Target, a DUF2187 domain-containing protein from Bacillus: MLDDVVQFCYRKNPSIVLTGYVVSVLENTVIVDISNMQHSLDKDIAIRQVVRHGKYTKVSNEKMKQEEQMCTFSM

Starting antibody Fv: VH: QVQLQQSGPRLVRPSQTLSLTCAISGDSITDLHSGWSWIRQSPSRGLEWLGRTHYILSWDNYYAVSVKSRITVNPDTSRNQFTLQLNSVTPEDTALYYCARLSGRRSAGRSFDYWGQGTLVTVSS VL: QSALTQPASVSGSPGQSITISCTGTSSNIGYSDYVSWYQQHPDKAPKVLLYDVSKRASGVSSRFSGSKSGNTASLTISGLQAEDQADYHCSSLASNKEWVFGGGTKLTVL

Here is the predicted structure of the unmutated complex.
């Protein structure tokens, strides 16, 4: 959990998939740091993101194919 | 044991391309928790971050604005190494060049926790 | 001209404590807690001492401590020893996601 690389949908724009490192694990959420990723260059996207449990996926080669389904599924 | 071993020419003429290689042992260039950076040091500017490459699902490159138009950092997964290419060099590019690992690990936070030995590159006619 | 300002030199006697300052802006030191300190002996690569403002890297003596207040980070070395004579560099993640460094501080132990 801590140090895991995870992907999740950006809350304010679910078409954006964010990737980052889990830096804290809380009761209902994780805190994810995205500062070393391309999307962190958008100044409107905070480098630390709060993500509910169940709303992020651990990164692997197999998980790459599921990324588009995770975020675009609701559309 | 992570080690970064640098190689490349030490003398480059003005307008030519500076090219350096950093070979990685004890870690993988595609490790999700490792970013791969170039940093240079000169008496007039001190340490100066130039850019990095990082593999998470795809290669993500980012360069300092001061060199963005001239720099490329290229990974080579088959050789577990990455290169710096800096085009159109001038004497202002004379510096001691380092490759370094940017950590995404709790044990080193967001820091440059392993450095190459350094390569002094002189840009001169 | 470094983005972060450090004193050019500091000195101290063995057993004393010294503090090296690193002053930036709200766009770097004040932007996040990704502040690191590096020790560099002559003809050697930098070695990380502290990360995340105050956390010591593996194998680094508890004589090294760090803090941050506003736009200024500080490195304190207590119980100075001869082998502490080196250059010290601070770094910070800036809001444009570049890493910036201080100009460096030469520590002399006499």
């Amino acid at each position: 959990m801590l140090d895991d690389v995870v992907q999740f949908c950006y809350r304010k724009n679910p078409s954006i998939v964010l990737t980052g490192y889990v830096v804290s694990v809380l009761e209902n959420t994780v805190i994810v740091d995205i500062s070393n990723m391309q999307h962190s260059l958008d100044k409107d996207i905070a480098i630390r993101q709060v993500v509910r449990h169940g709303k992020y996926t651990k990164v692997s080669n197999e998980k790459m194919k599921q990324e588009e389904q995770m975020c675009t599924f609701s559309m | 044991q992570v080690q970064l071993q640098q190689s490349g020419p030490r003398l480059v003429r003005p307008s030519q391309t500076l090219s350096l290689t950093c070979a990685i042992s004890g870690d993988s260039i595609t490790d999700l928790h490792s970013g791969w950076s170039w940093i240079r040091q000169s008496p007039s500017r001190g340490l100066e971050w130039l850019g990095r490459t990082h593999y998470i699902l795809s290669w993500d490159n980012y360069y300092a604005v001061s060199v963005k138009s001239r720099i490329t950092v290229n990974p080579d997964t088959s050789r577990n190494q990455f290169t710096l290419q800096l085009n159109s060099v001038t004497p202002e590019d004379t510096a001691l060049y380092y490759c370094a690992r940017l950590s995404g690990r709790r044990s080193a936070g967001r820091s440059f926790d392993y450095w190459g030995q350094g390569t002094l590159v002189t840009v001169s006619s | 001209q470094s983005a972060l300002t450090q004193p050019a030199s500091v000195s101290g006697s063995p057993g004393q404590s010294i503090t090296i300052s690193c002053t930036g802006t709200s766009s770097n030191i004040g932007y996040s807690d990704y502040v690191s300190w590096y020790q560099q002996h002559p003809d050697k690569a930098p070695k990380v001492l502290l990360y995340d403002v105050s956390k010591r890297a593996s194998g680094v003596s508890s004589r090294f401590s760090g803090s941050k207040s506003g736009n200024t980070a500080s490195l304190t070395i207590s119980g100075l020893q001869a082998e502490d004579q080196a250059d010290y560099h601070c770094s910070s993640l800036a809001s444009n996601k570049e890493w910036v460094f201080g100009g460096g501080t030469k520590l002399t132990v006499l």

The site ran across the target's strands at D3, V5, Y21, D33 and R48 and onto helical N36 and Q38. The heavy chain covered the area around Y21 and N36, while the light chain met D33, I47 and R48. Binder residues are marked heavy or light, and unmarked residues are the target's. Numbering is sequential along each chain, not by an antibody scheme. All structures and binding effects here were computed and would need confirming by experiment.

The first mutant, heavy H54N, replaced a CDR-H2 histidine that lay against Y21 and hydrogen-bonded to Y21 and N36. Its predicted binding was probably indistinguishable from that of the template, meaning the best design so far. The asparagine bonded only to the N36 backbone, suggesting that the ring was dispensable. The template stayed unchanged.

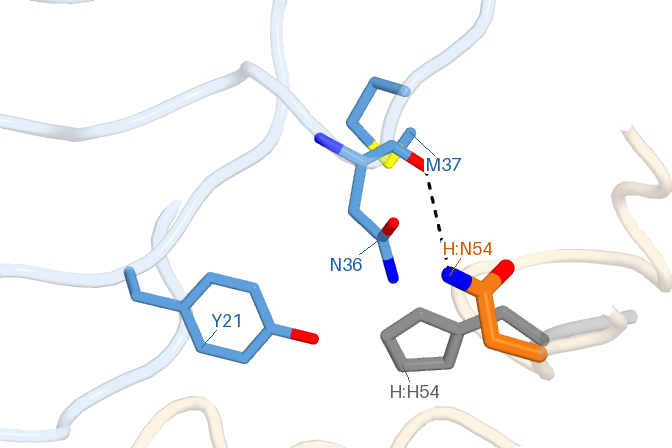
Heavy H54N, with the old side chain in gray, the new one in orange and target Y21, N36 and M37 in blue. Dashes in these pictures mark polar contacts in a single prediction; a bond that most other predictions lack is treated as absent in the text.

Heavy D60S+G104T+R110S changed an aspartate bonded to the Q38 backbone, a glycine grazing D3 and Y21, and an arginine resting on N36. Following these mutations, the modelled complex was about equally stable, and they were not kept. Heavy T104 packed against Y21, N36 and M37, and heavy S110 bonded to N36, but heavy S60 lost Q38. Gains and losses may have cancelled.

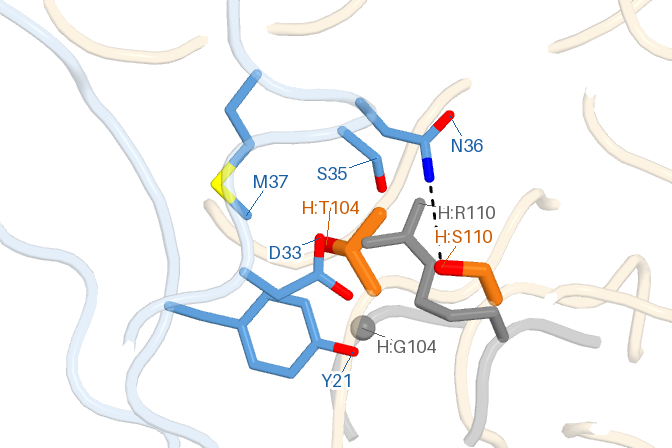
Heavy G104T+R110S near target Y21, D33, N36 and M37.

Light Y34K replaced a CDR-L1 tyrosine that hydrogen-bonded to D33 and R48 and lay against both and I47. Predicted binding went down against the template. No reliable pose emerged, but lysine presumably could not replace the ring's packing, and its charge may have been unwelcome beside R48.

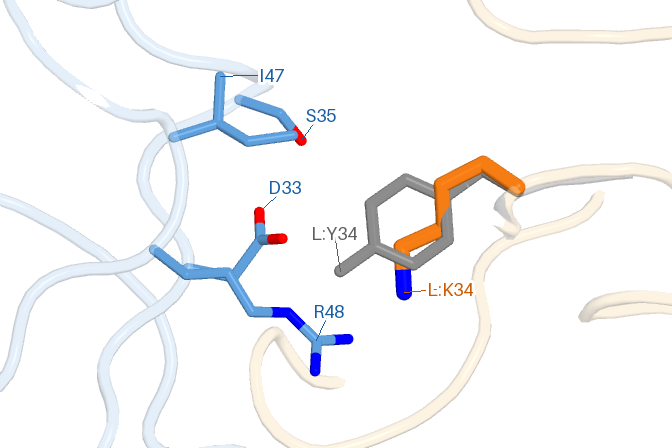
Light Y34K, overlaid on the template's pose, with target D33, I47 and R48.

Light Y34W put a larger aromatic in place of that same tyrosine at D33, I47 and R48. The prediction flagged it as probably looser than the template. Its pose was also uncertain. Aromatic character alone seemed insufficient, so the site may depend on tyrosine's size and hydroxyl together.

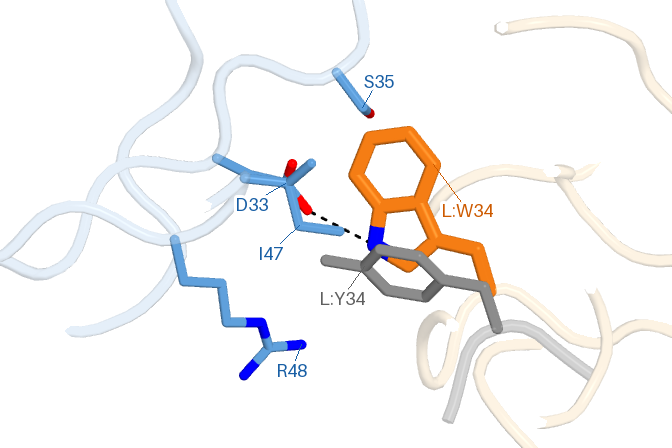
Light Y34W beside target D33, S35, I47 and R48.

Heavy R106K altered a CDR-H3 arginine that touched L2 and bonded to D3 through its own backbone. Following the swap, the computed complex was about as stable as before. Lysine kept both interactions, so neither appeared to need arginine's guanidinium group. The starting design remained the template.

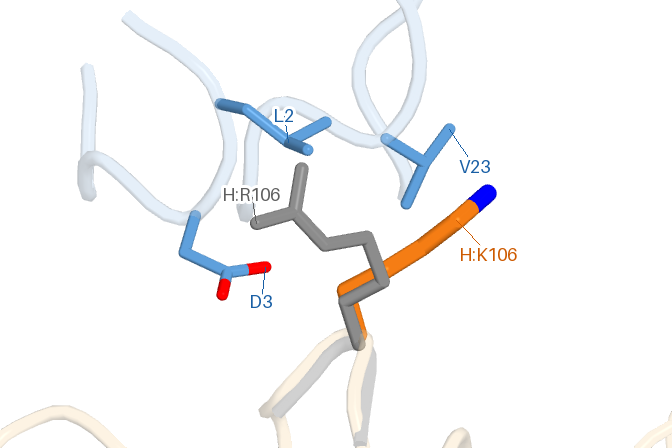
Heavy R106K with target L2, D3 and V23.

Heavy H33V removed a CDR-H1 histidine that bonded to the D3 backbone and rested on D3 and Y21. Expected binding fell relative to the template. The mutant could not be placed with confidence, though a short, branched valine has no side-chain donor to replace that hydrogen bond.

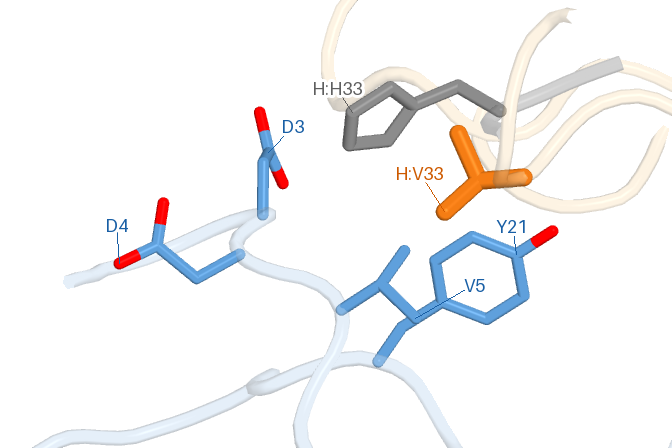
Heavy H33V, overlaid on the template's pose, with target D3, V5 and Y21.

Heavy H33K + heavy D60L + light K97G changed that histidine, the aspartate on Q38, and a CDR-L3 lysine contacting S40, L41 and I47. Predicted affinity was probably no different from the template's, and the set was dropped. In a shifted pose, heavy K33 reproduced the histidine's contacts, while heavy L60 and light G97 hardly reached the target. A new bond from light Y31 to Q38 may have helped compensate.

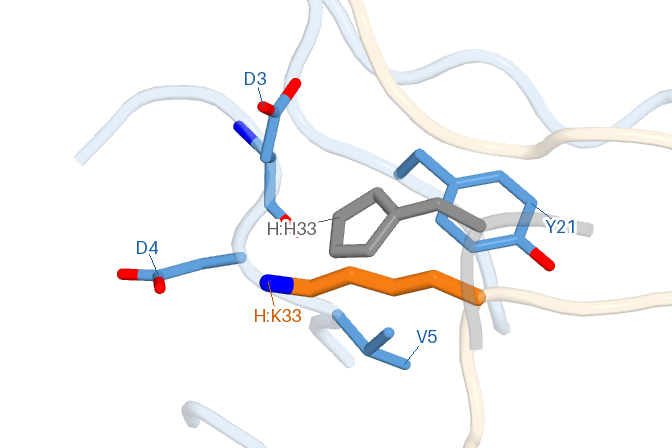
Heavy H33K near target D3, V5 and Y21.

Heavy R106T shortened the arginine at L2 and D3 to threonine. Following this mutation, the predicted complex was far more stable, and the mutant became the template. Threonine kept the backbone bond, added a side-chain hydrogen bond to D3, and packed against L2, D3 and V23. Neighbouring heavy R105 also settled onto D3. Since lysine had changed little, a compact side chain offering both a hydroxyl and a methyl probably suited this partly acidic, partly hydrophobic patch better than a long cation.

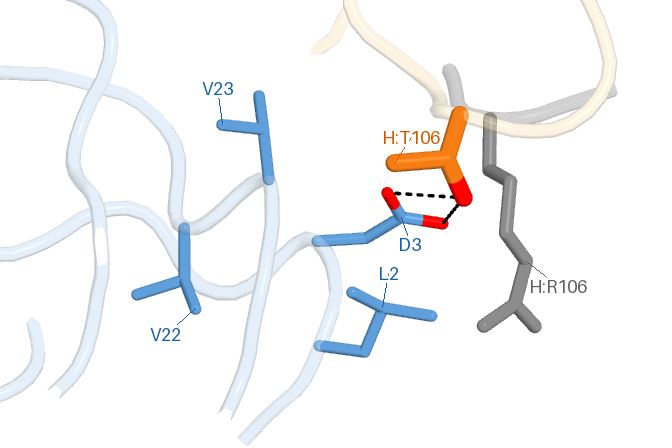
Heavy R106T with target L2, D3, V22 and V23.

Heavy H33R+H54N replaced two histidines, one on D3 and Y21, the other bonded to Y21 and N36. Computed binding went up, and both mutations joined heavy R106T in the template. Heavy R33 lay on V5, the backbones of heavy R33 and heavy S34 bonded to N36, and heavy N54 engaged both the backbone and side chain of N36. This network was a plausible cause. Heavy H54N alone had been neutral, but on an earlier template, so neither mutation could take sole credit.

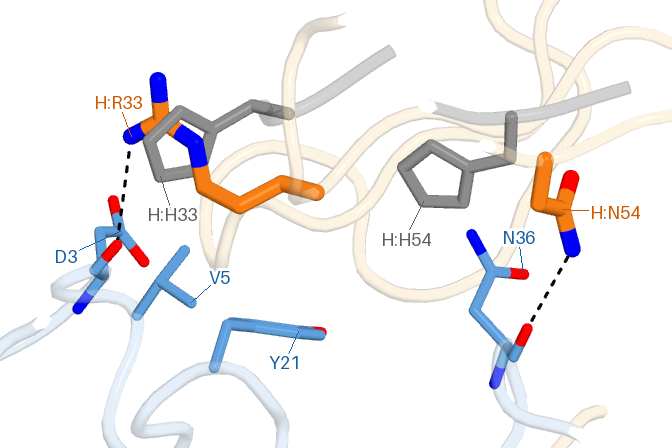
Heavy H33R+H54N with target D3, V5, Y21 and N36.

Heavy R33I+R105H exchanged the arginine at V5 and N36 and another that now only brushed D3 and Y21. The prediction marked it as probably far looser than the template. The pose moved, heavy I33 rested on D3 and Y21, heavy H105 stayed marginal, and heavy N54 lost a bond to N36. As with valine, a branched hydrophobe may have fitted heavy position 33 poorly, though the two mutations were not separated.

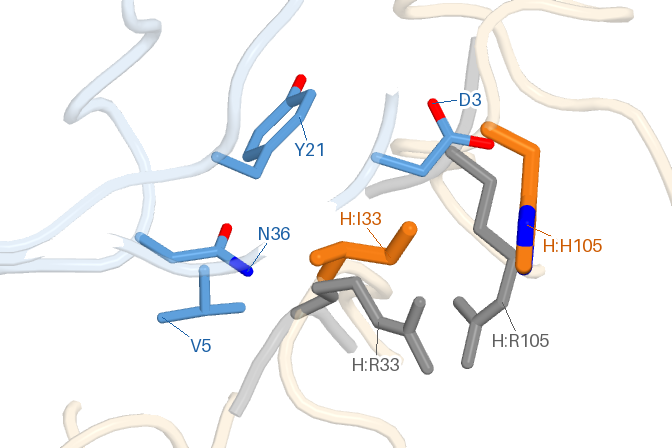
Heavy R33I+R105H near target D3, V5, Y21 and N36.

Heavy G109A added a methyl to a CDR-H3 glycine that scarcely met Y21. Afterwards, the modelled complex was much less stable. Alanine made no lasting target contact, and heavy S34 and heavy N54 lost bonds to N36, although heavy R33 gained a salt bridge to D4. The loop probably needed glycine's small size or backbone freedom.

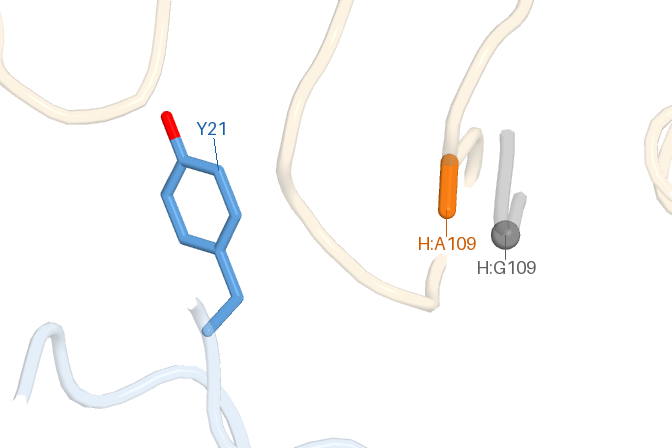
Heavy G109A and target Y21.

Heavy R33K+I56P altered the arginine on V5 and a CDR-H2 isoleucine packed against T19, N36 and M37. Predicted binding dropped sharply against the template. Heavy K33 kept V5 and bonded to the D3 backbone, but heavy P56 merely skimmed N61 and M64, and bonds to N36 were lost. Lysine had been tolerated in another combination, making proline's lost packing and constrained backbone the likelier, though unproven, cause.

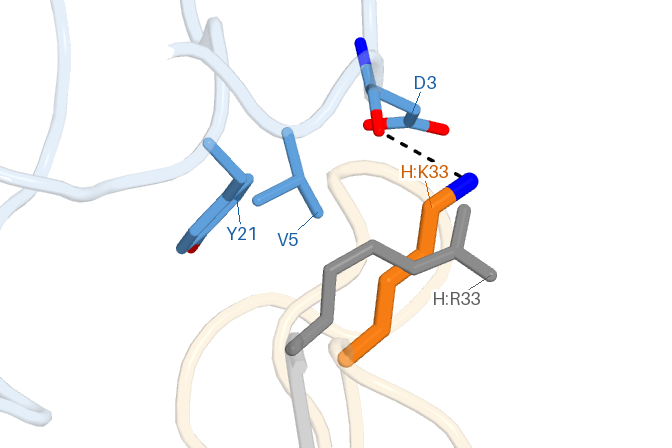
Heavy R33K beside target D3, V5 and Y21.

Light L93W enlarged a CDR-L3 leucine in faint contact with I47. It was flagged in the prediction as probably much looser than the template. Tryptophan packed against Q38 and I47, but heavy D60 lost its bond to Q38 and heavy S34 its bond to N36. The added bulk may have disturbed the heavy chain's seating.

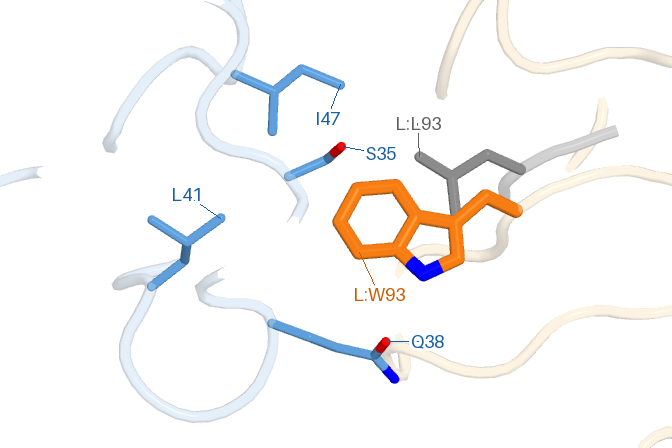
Light L93W with target S35, Q38, L41 and I47.

Heavy S34H+R52W+G104F replaced a serine whose backbone bonded to N36, an arginine then just grazing N36, and the glycine near Y21. Following these mutations, the computed complex was far less stable. Heavy W52 covered N36 and Q38, and heavy F104 covered Y21 and N36, but the pose shifted and heavy H34 and heavy N54 were left without their bonds to N36. Three new rings may have crowded that residue.

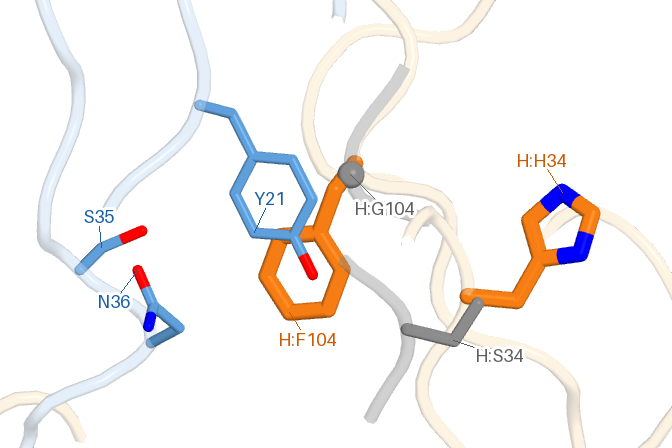
Heavy S34H+G104F near target Y21, S35 and N36.

Heavy R33H + heavy G104F + light K97G changed the arginine at V5 and N36, the glycine near Y21, and the lysine on S40, L41 and I47. Predicted binding rose, and this mutant became the template. In a shifted pose, heavy H33 regained D3 and Y21, heavy F104 packed against Y21 and N36, and light G97 only brushed Q38. Heavy N54 lost its bonds to N36, while heavy R52 recovered one. Phenylalanine may have filled space usefully when heavy positions 34 and 52 were left alone, but no mutant isolated its effect.

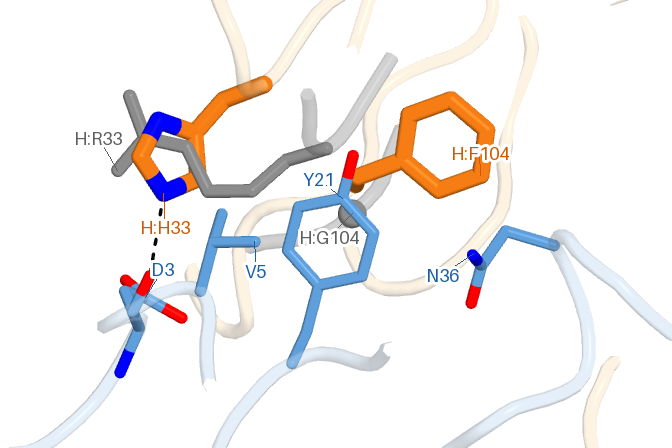
Heavy R33H+G104F with target D3, V5, Y21 and N36.

That mutant was the best overall, with a confidently modelled interface and predicted binding far better than the start's. It carried heavy H54N+G104F+R106T and light K97G: VH: QVQLQQSGPRLVRPSQTLSLTCAISGDSITDLHSGWSWIRQSPSRGLEWLGRTNYILSWDNYYAVSVKSRITVNPDTSRNQFTLQLNSVTPEDTALYYCARLSFRTSAGRSFDYWGQGTLVTVSS VL: QSALTQPASVSGSPGQSITISCTGTSSNIGYSDYVSWYQQHPDKAPKVLLYDVSKRASGVSSRFSGSKSGNTASLTISGLQAEDQADYHCSSLASNGEWVFGGGTKLTVL

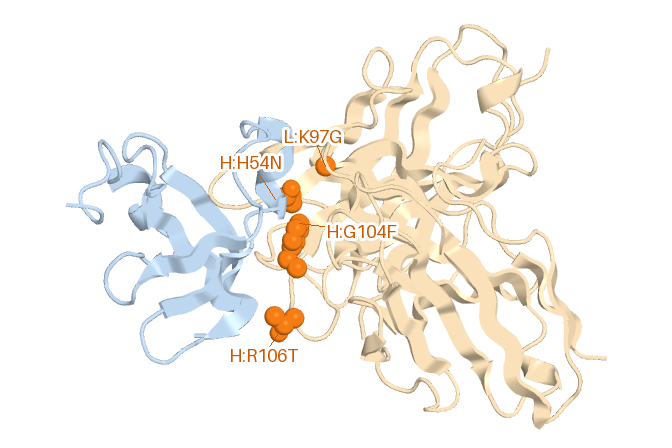
The whole final complex, with the target in pale blue, the binder in pale orange and side chains that differ from the start as orange spheres.

The predictions most clearly favored threonine over a long basic residue at heavy 106, against L2, D3 and V23. They also favored tyrosine at light 34 for D33, I47 and R48, and a hydrogen-bond donor with some reach, such as histidine, at heavy 33. Hydrophobic cover around V5, T19 and Y21 came from heavy L32, heavy I56 and heavy F104, the last supported only in combination. N36 and Q38 were met by polar partners, in the end heavy R52, light Y31 and the CDR-L3 backbone.

The predictions disfavored lysine or tryptophan at light 34, valine at heavy 33, tryptophan at light 93, and even alanine in place of heavy G109. Isoleucine at heavy 33, proline at heavy 56 and several rings around N36 were suspect from combined mutants only. Every large predicted loss broke hydrogen bonds to N36, yet the best design gave some up too, so new packing there was best judged together with what it displaced.